# A nanobody against a quercetin dioxygenase-like cupin

The starting design is a nanobody (VHH) that lies with all three CDRs against its target, a quercetin dioxygenase-like cupin family protein from Hyphomicrobiales. Residues are numbered sequentially along each chain, not by an antibody scheme.

Target sequence: MTSIKGFASGIGALSVPSGMTAKAVRRVTRAAAVALVAAAMGASPAIAQDREQVRIAFEHALPNVEGKRIVAVTVTYPPGGKSLPHHHAASAFIYAYVLSGAIRSQVGNDPAKVYHAGEGFYEMPGSHHSISENASEKEPASLLAVFVVDSKDEPLTTPDKAPGSR

Starting nanobody: QVQLVESGGGLVQAGGSLRLSCAASGRTGLLLLVGWFRQAPGKERDIVAAINRLSGEPYYADSVKGRFTISRDNAKNTVYLQMNSLKPEDTAVYYCNAGNNNNFEDLYGDSWGQGTQVTVSS

Here is the predicted structure of the unmutated complex.
Amino acid sequence: MTSIKGFASGIGALSVPSGMTAKAVRRVTRAAAVALVAAAMGASPAIAQDREQVRIAFEHALPNVEGKRIVAVTVTYPPGGKSLPHHHAASAFIYAYVLSGAIRSQVGNDPAKVYHAGEGFYEMPGSHHSISENASEKEPASLLAVFVVDSKDEPLTTPDKAPGSR
Amino acid sequence: QVQLVESGGGLVQAGGSLRLSCAASGRTGLLLLVGWFRQAPGKERDIVAAINRLSGEPYYADSVKGRFTISRDNAKNTVYLQMNSLKPEDTAVYYCNAGNNNNFEDLYGDSWGQGTQVTVSS
Repeated sequence: MTSIKGFASGIGALSVPSGMTAKAVRRVTRAAAVALVAAAMGASPAIAQDREQVRIAFEHALPNVEGKRIVAVTVTYPPGGKSLPHHHAASAFIYAYVLSGAIRSQVGNDPAKVYHAGEGFYEMPGSHHSISENASEKEPASLLAVFVVDSKDEPLTTPDKAPGSR
Repeated sequence: QVQLVESGGGLVQAGGSLRLSCAASGRTGLLLLVGWFRQAPGKERDIVAAINRLSGEPYYADSVKGRFTISRDNAKNTVYLQMNSLKPEDTAVYYCNAGNNNNFEDLYGDSWGQGTQVTVSS
């Protein structure tokens, strides 16, 4: 019996039979921990399983603009993947560039649009990002998001409050 | 290359408190998730708590929820674990780990600290 027995977390249940690398085996163990994480937080486990994957591509203080920093992240959506509605740090000016696939995005009060690889959009400081998702149910999609933001302005991204919350 | 240094461990009586620190140095710009793990003698390392450094979103294992609080100070490249209402079963070596992914399953990444001993006497 391998480490995948009894750990039927949605994410961690990814095909972990024999033939996996040592790194992949450790990920199966950590996937069981991730399933416990989602349940312990009281959030919907289905939402955690649909989450985009985020990686930092670059972060540095701007040496030529005092008090500002740049943060670049890649965001990868599985087929049908969606971000929860969210807002960004109040000082953040954001440029997003689609790397692959197609992204549906709605920023502020503008109509939602679909952006393809090689296209981009931006978010003004203080804007709300109500839709960010893969436009395809069949193919993954990814984008690069570049933040220019006050160095002390944290957090960069905050989930929106539930409707009717004050 | 990133170095992680844990501190703040020690001996404390049951019901007491400790605050652990995980200080990061080197190429810290790629650290998205930072987490605390613990390893009791003869056991595997288990996740205790983790935090997304950019969003502040925390995770807690059921065994510590309500007693432990994770927080970050990005200016100091430091993550803290405040441990309250300590029990003898919290006795372990505590390690921090960091990775460049918002998925907790990738937290078993390349960067581990050396560990700090926490001993809770009854």

The structures and binding effects here are model predictions, and experiments might show something different.

The nanobody sits along a target strand that runs through Q53, V54, R55 and I56. From CDR1, L30 and L32 cover target I56, with L32 also reaching V54. From CDR3, N100 and N102 hydrogen-bond to the target backbone between E52 and I56. CDR2 residue L54 rests against target I56 and L156 and pairs its backbone with L156.

Salt bridges surround this centre, joining binder R53 to target E59, binder E57 to target R51 and binder D106 to target R27. In the framework, R72 and N74 both engage target E154. Each step mutates the parent, meaning the best design so far.

## The CDR loops around the target strand

The first step combines E57S in CDR2 with F104L in CDR3, and predicted affinity decreases. Binder E57 loses its salt bridge to target R51, and the serine only grazes target I11 and P159. Binder F104 had no stable contact, whereas the leucine finds target L14. The pose shifts, rearranging the hydrogen bonds of binder N100 and bringing N101 against target R55. Losing the charge pair may contribute, but the mutations cannot be separated here.

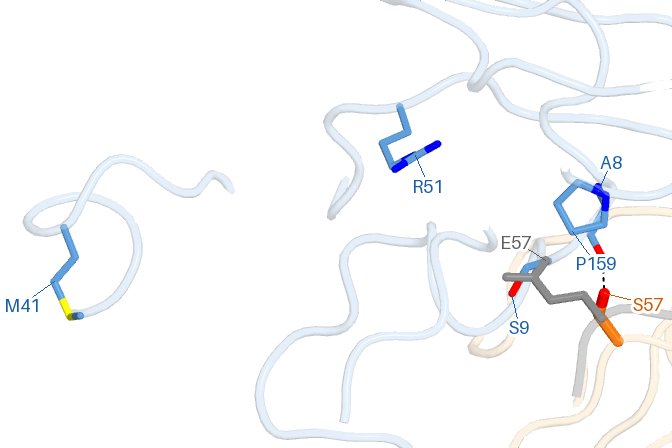
Binder E57S with target A8, S9, M41, R51 and P159, showing the old side chain in gray, the new one in orange and target residues in blue. Here and below, any dashes link polar atoms that lie close in one sampled model; a bond that most other predictions lack is treated as absent in the text.

L31P in CDR1, together with Y108W in CDR3, brings a large predicted loss. In the parent, L31 just brushes target I56 and Y108 has no regular partner. The variant cannot be placed reliably, so its contacts are unknown. Proline restricts the backbone and removes an amide hydrogen, which could disturb the neighbouring L30 and L32, though the tryptophan may also be responsible.

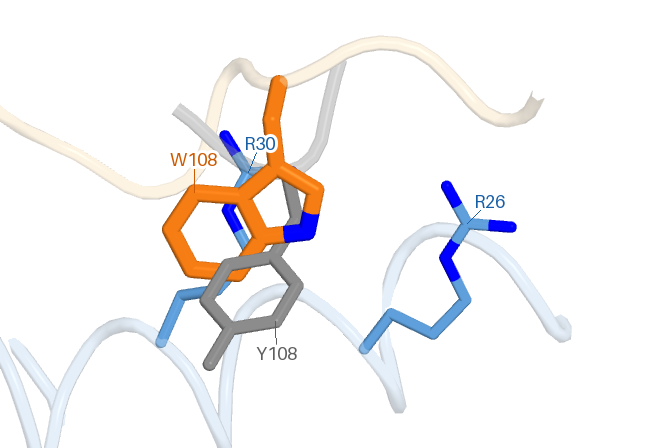
Binder Y108W near target R26 and R30, with the variant laid onto the parent's pose.

With N102G and Y108F, both in CDR3, predicted affinity falls sharply. Binder N102 normally hydrogen-bonds to the backbone of target E52 and V54 while lying against Q53 and V54. Glycine has no side chain for that job and makes the loop more flexible, while Y108F removes a hydroxyl from a residue with no lasting contact. No dependable pose emerges, so N102G is a suspect by inference only.

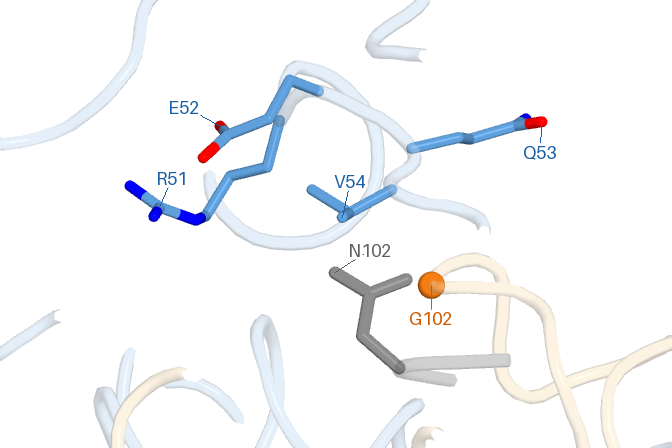
Binder N102G beside target R51, E52, Q53 and V54.

Pairing R53P in CDR2 with N102Y in CDR3 makes predicted binding much weaker. Proline cannot keep the salt bridge from binder R53 to target E59, and tyrosine replaces the compact amide on the target backbone with a bulky ring. Either could be costly, and the complex is too uncertain to say which.

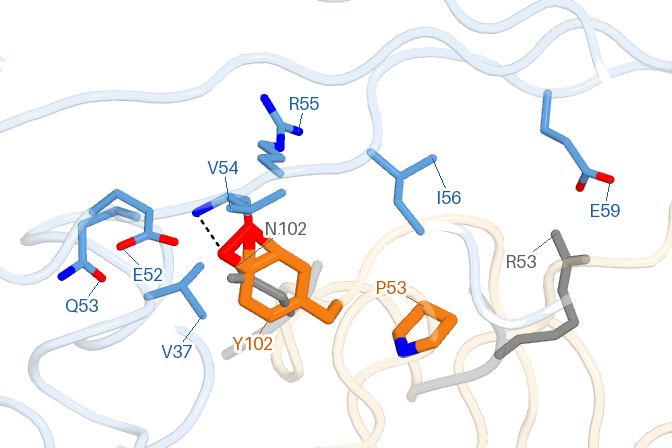
Binder N102Y and R53P with target V37, E52 through I56, and E59.

Y59S in CDR2 and G109S in CDR3 produce a large predicted loss. Neither original residue holds a consistent contact with the target, and the variant has no trustworthy pose. The contacts do not explain this result, although the tyrosine or glycine might support the nanobody's own loop shapes.

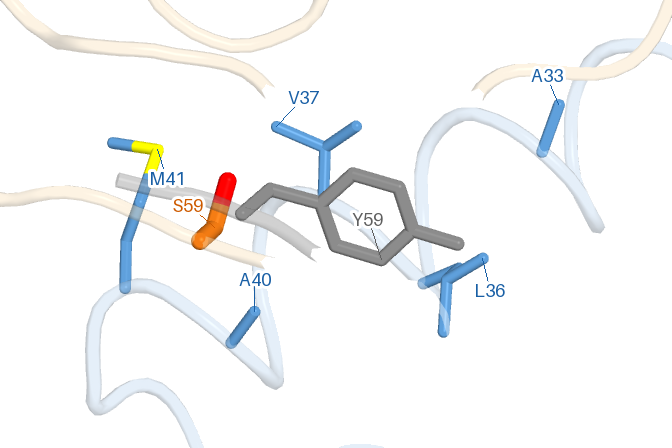
Binder Y59S with target A33, L36, V37, A40 and M41.

For D106W alone, in CDR3, predicted affinity decreases. The aspartate formed a salt bridge with target R27, while the tryptophan only skims target T21 and V25 in a different pose. The ring apparently finds too little surface to bury to make up for the lost interaction.

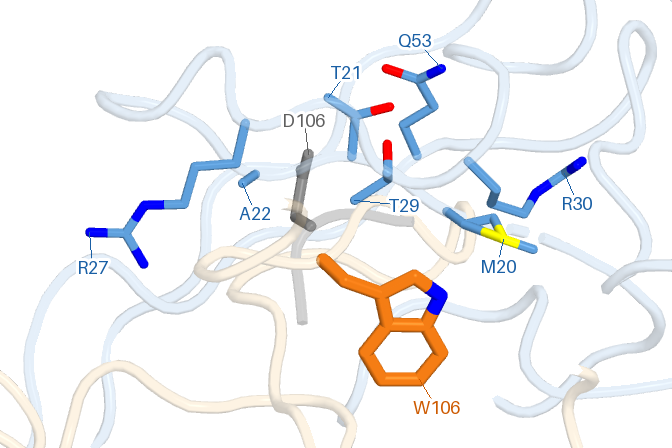
Binder D106W with target M20, T21, A22, R27, T29, R30 and Q53.

Predicted binding is weaker with N103I, also in CDR3. The asparagine had only glancing contact with target I11, and the isoleucine settles against target Q53 as the nanobody adopts another pose. The new contact does not explain the loss, but a branched hydrophobic residue may sit poorly in this polar stretch of loop.

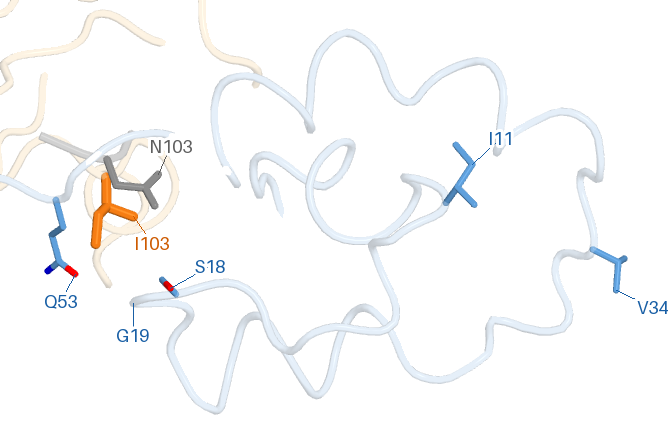
Binder N103I with target I11, S18, G19, V34 and Q53.

## CDR2 and its neighbouring loops

The next step is G56N in CDR2, and predicted affinity increases. The glycine made no persistent contact, whereas the asparagine rests against target P155 in a shifted pose. A modest side chain plausibly fills space beside the proline ring that glycine left empty. G56N is carried forward in the new parent.

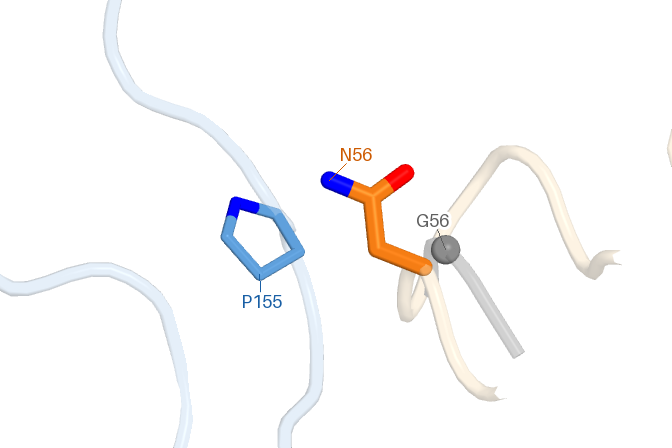
Binder G56N beside target P155.

L30R in CDR1 with N102W in CDR3 gives a steep fall in predicted affinity. Binder L30 covered target I56, a hydrophobic partner ill suited to a charged arginine. Tryptophan, meanwhile, cannot reproduce the hydrogen bonding of binder N102 to target E52 and V54. Both are reasonable explanations, but there is no reliable pose to check them against.

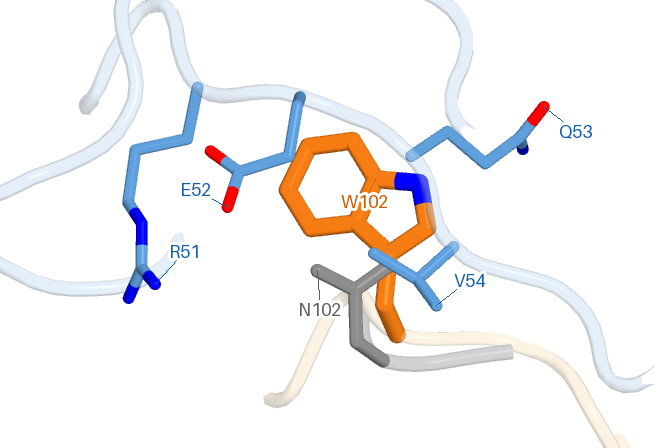
Binder N102W near target R51, E52, Q53 and V54, with the variant superposed on the parent's pose.

S55N and E57I, both in CDR2, yield a predicted gain. Binder S55 only brushed target P155 and T157, and the asparagine now sits against T157. In this parent, binder E57 no longer has its salt bridge and merely grazes target P159. The isoleucine, in a different pose, lies against both P159 and P163. Proline rings offer a nonpolar surface that should suit isoleucine better than glutamate, though the credit belongs to the pair. Both mutations join the parent.

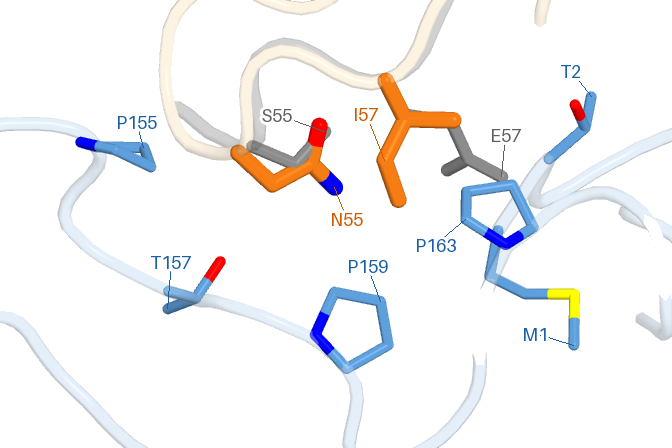
Binder E57I and S55N with target M1, T2, P155, T157, P159 and P163, the old binder laid onto the new pose.

Predicted affinity falls with G29A in CDR1 and N102E in CDR3. Binder position 29 lightly touches target I56 and E59 both before and after. Glutamate at 102 keeps contact with target V54 but loses Q53 and the hydrogen bonds to the backbone of E52 and V54. Unlike an amide, a carboxylate cannot donate to backbone carbonyls, which may matter here. The pose also shifts, and binder N55 comes away from target T157.

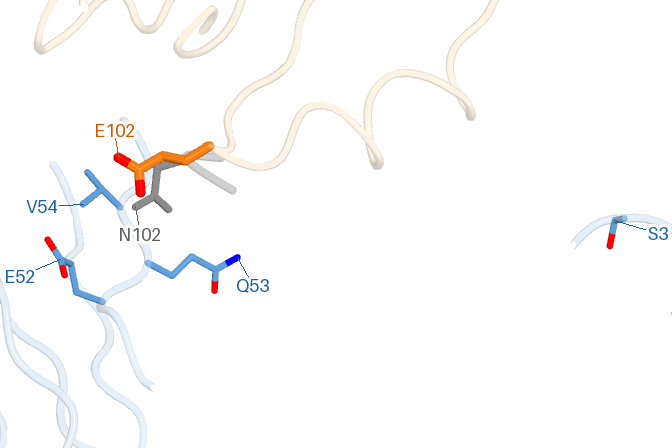
Binder N102E with target S3, E52, Q53 and V54.

N55V in CDR2 plus D106S in CDR3 leaves predicted binding far weaker. Valine still lies against target T157, as the asparagine did. Binder D106, which in this parent hydrogen-bonds through its backbone to target K23, gives way to a serine with no stable partner. The pose is different, and these small contact changes do not readily account for so large a loss.

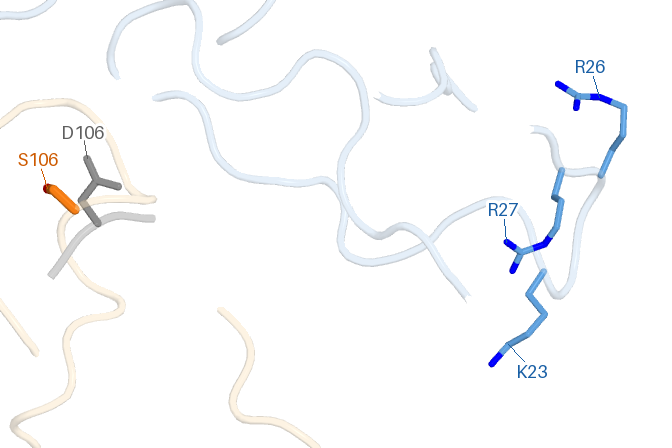
Binder D106S with target K23, R26 and R27.

## Along the strand and at the rim

With L31I in CDR1 and N101T in CDR3, predicted affinity rises. Binder residue 31 grazes target I56 and residue 101 grazes target V54, just as before, although the pose is different. The contacts therefore offer no explanation. Both new side chains are beta-branched and might steady the loops beside the main contact residues, but that is conjecture. The pair is carried forward.

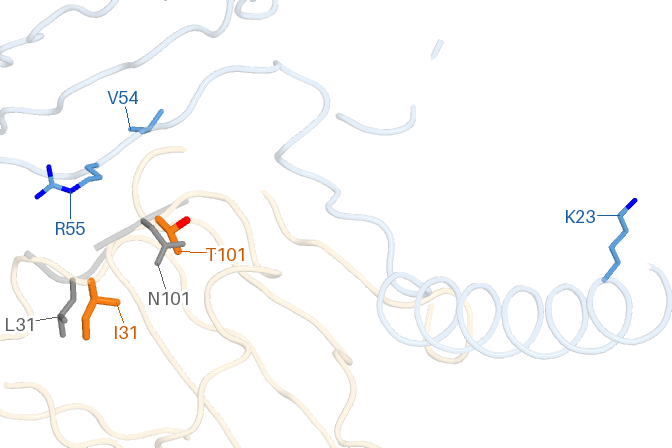
Binder L31I and N101T with target K23, V54 and R55.

The single CDR2 mutation R53Y gives a predicted loss. The arginine bridged to target E59, despite lying close to the like charge of target R69, and the tyrosine makes no lasting contact. As the pose shifts, binder L30 moves from target I56 to F58. Binder N100 gains hydrogen bonds to target R55 and I56 but no longer nestles against them. The salt bridge seems worth its nearby repulsion, perhaps because it helps hold the nanobody in register.

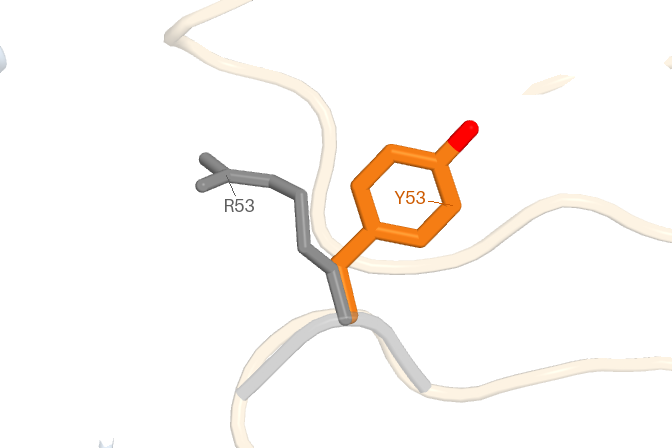
Binder R53Y, with the old binder laid onto the new pose and no target residue close enough to draw.

When N55V in CDR2 is combined with N102F in CDR3, predicted affinity decreases greatly. The parent's asparagines contact target T157 and the E52 to V54 stretch, respectively, and neither replacement side chain can hydrogen-bond. The variant has no credible pose. Both positions have featured in earlier losses, so the blame cannot be assigned to either.

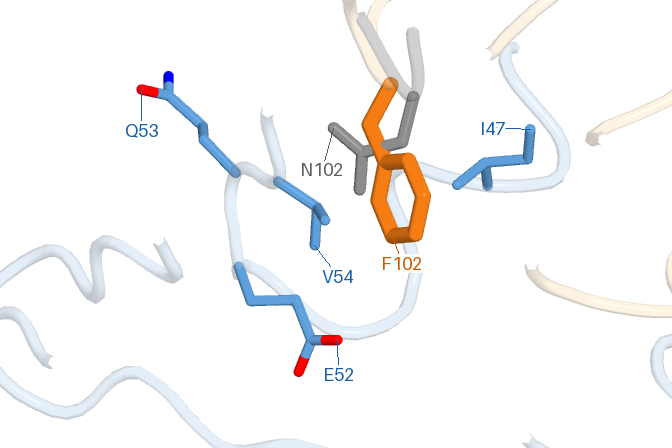
Binder N102F near target I47, E52, Q53 and V54, with the variant laid onto the parent's pose.

P58T in CDR2 with F104L in CDR3 leaves predicted affinity essentially unchanged. Neither position has a consistent target contact before or after, which fits the neutral result even though the pose differs. The parent is retained.

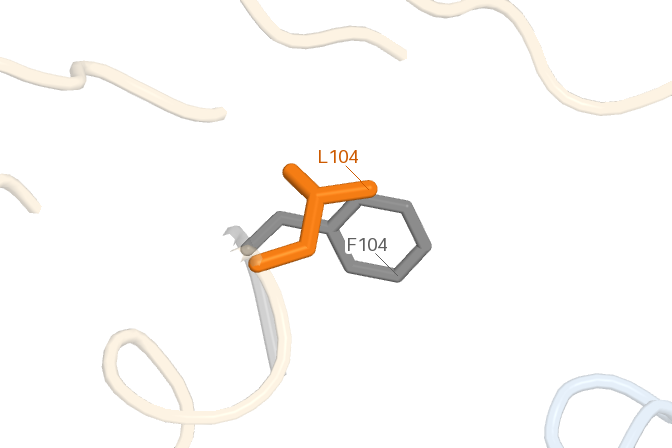
Binder F104L, with the old binder superposed on the new pose and no target residue within drawing range.

## The complete interface

The best design carries L31I, S55N, G56N, E57I and N101T. Its predicted binding is far stronger than that of the starting nanobody, and its interface is modelled with confidence.

Final nanobody: QVQLVESGGGLVQAGGSLRLSCAASGRTGLILLVGWFRQAPGKERDIVAAINRLNNIPYYADSVKGRFTISRDNAKNTVYLQMNSLKPEDTAVYYCNAGNTNNFEDLYGDSWGQGTQVTVSS

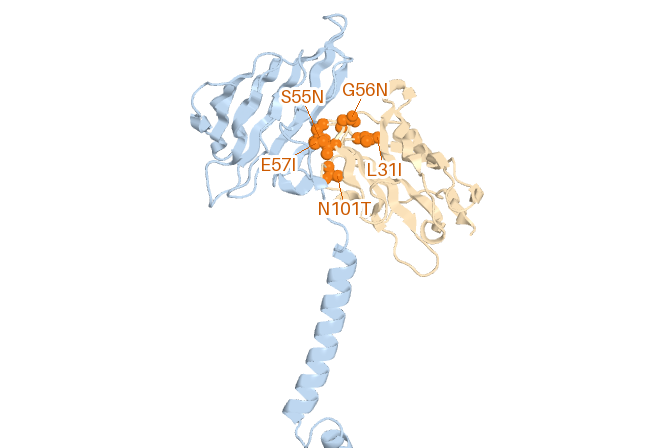
The whole final complex, with the target pale blue, the binder pale orange and side chains that differ from the start as orange spheres.

At the centre, the predictions favor hydrophobic side chains at binder 30, 32 and 54, covering target V54 and I56. Beside them, small amides at binder 100 and 102 hydrogen-bond to the target backbone. Every variant replacing N102 shows a predicted loss, although each also carries another mutation.

Along target P155 to P163, the predictions favor fuller CDR2 coverage, with L54 pairing its backbone with target L156 and T157, asparagine at binder 55 against T157, and isoleucine at 57 against P159 and P163. Asparagine at binder 56 gives a predicted gain on its own, though its P155 contact is not evident in the final interface. At the rim, arginine at binder 53 complements target E59, while framework R72 and N74, never mutated here, engage target E154.

The predictions argue against tyrosine at binder 53, isoleucine at 103 and tryptophan at 106. On the less direct evidence of paired mutations, they also discourage glycine, glutamate or aromatics at 102, valine at 55, arginine at 30 and proline at 31 or 53. Changes at binder 59, 108 and 109 call for caution too, since they accompany large predicted losses despite the lack of stable target contacts there.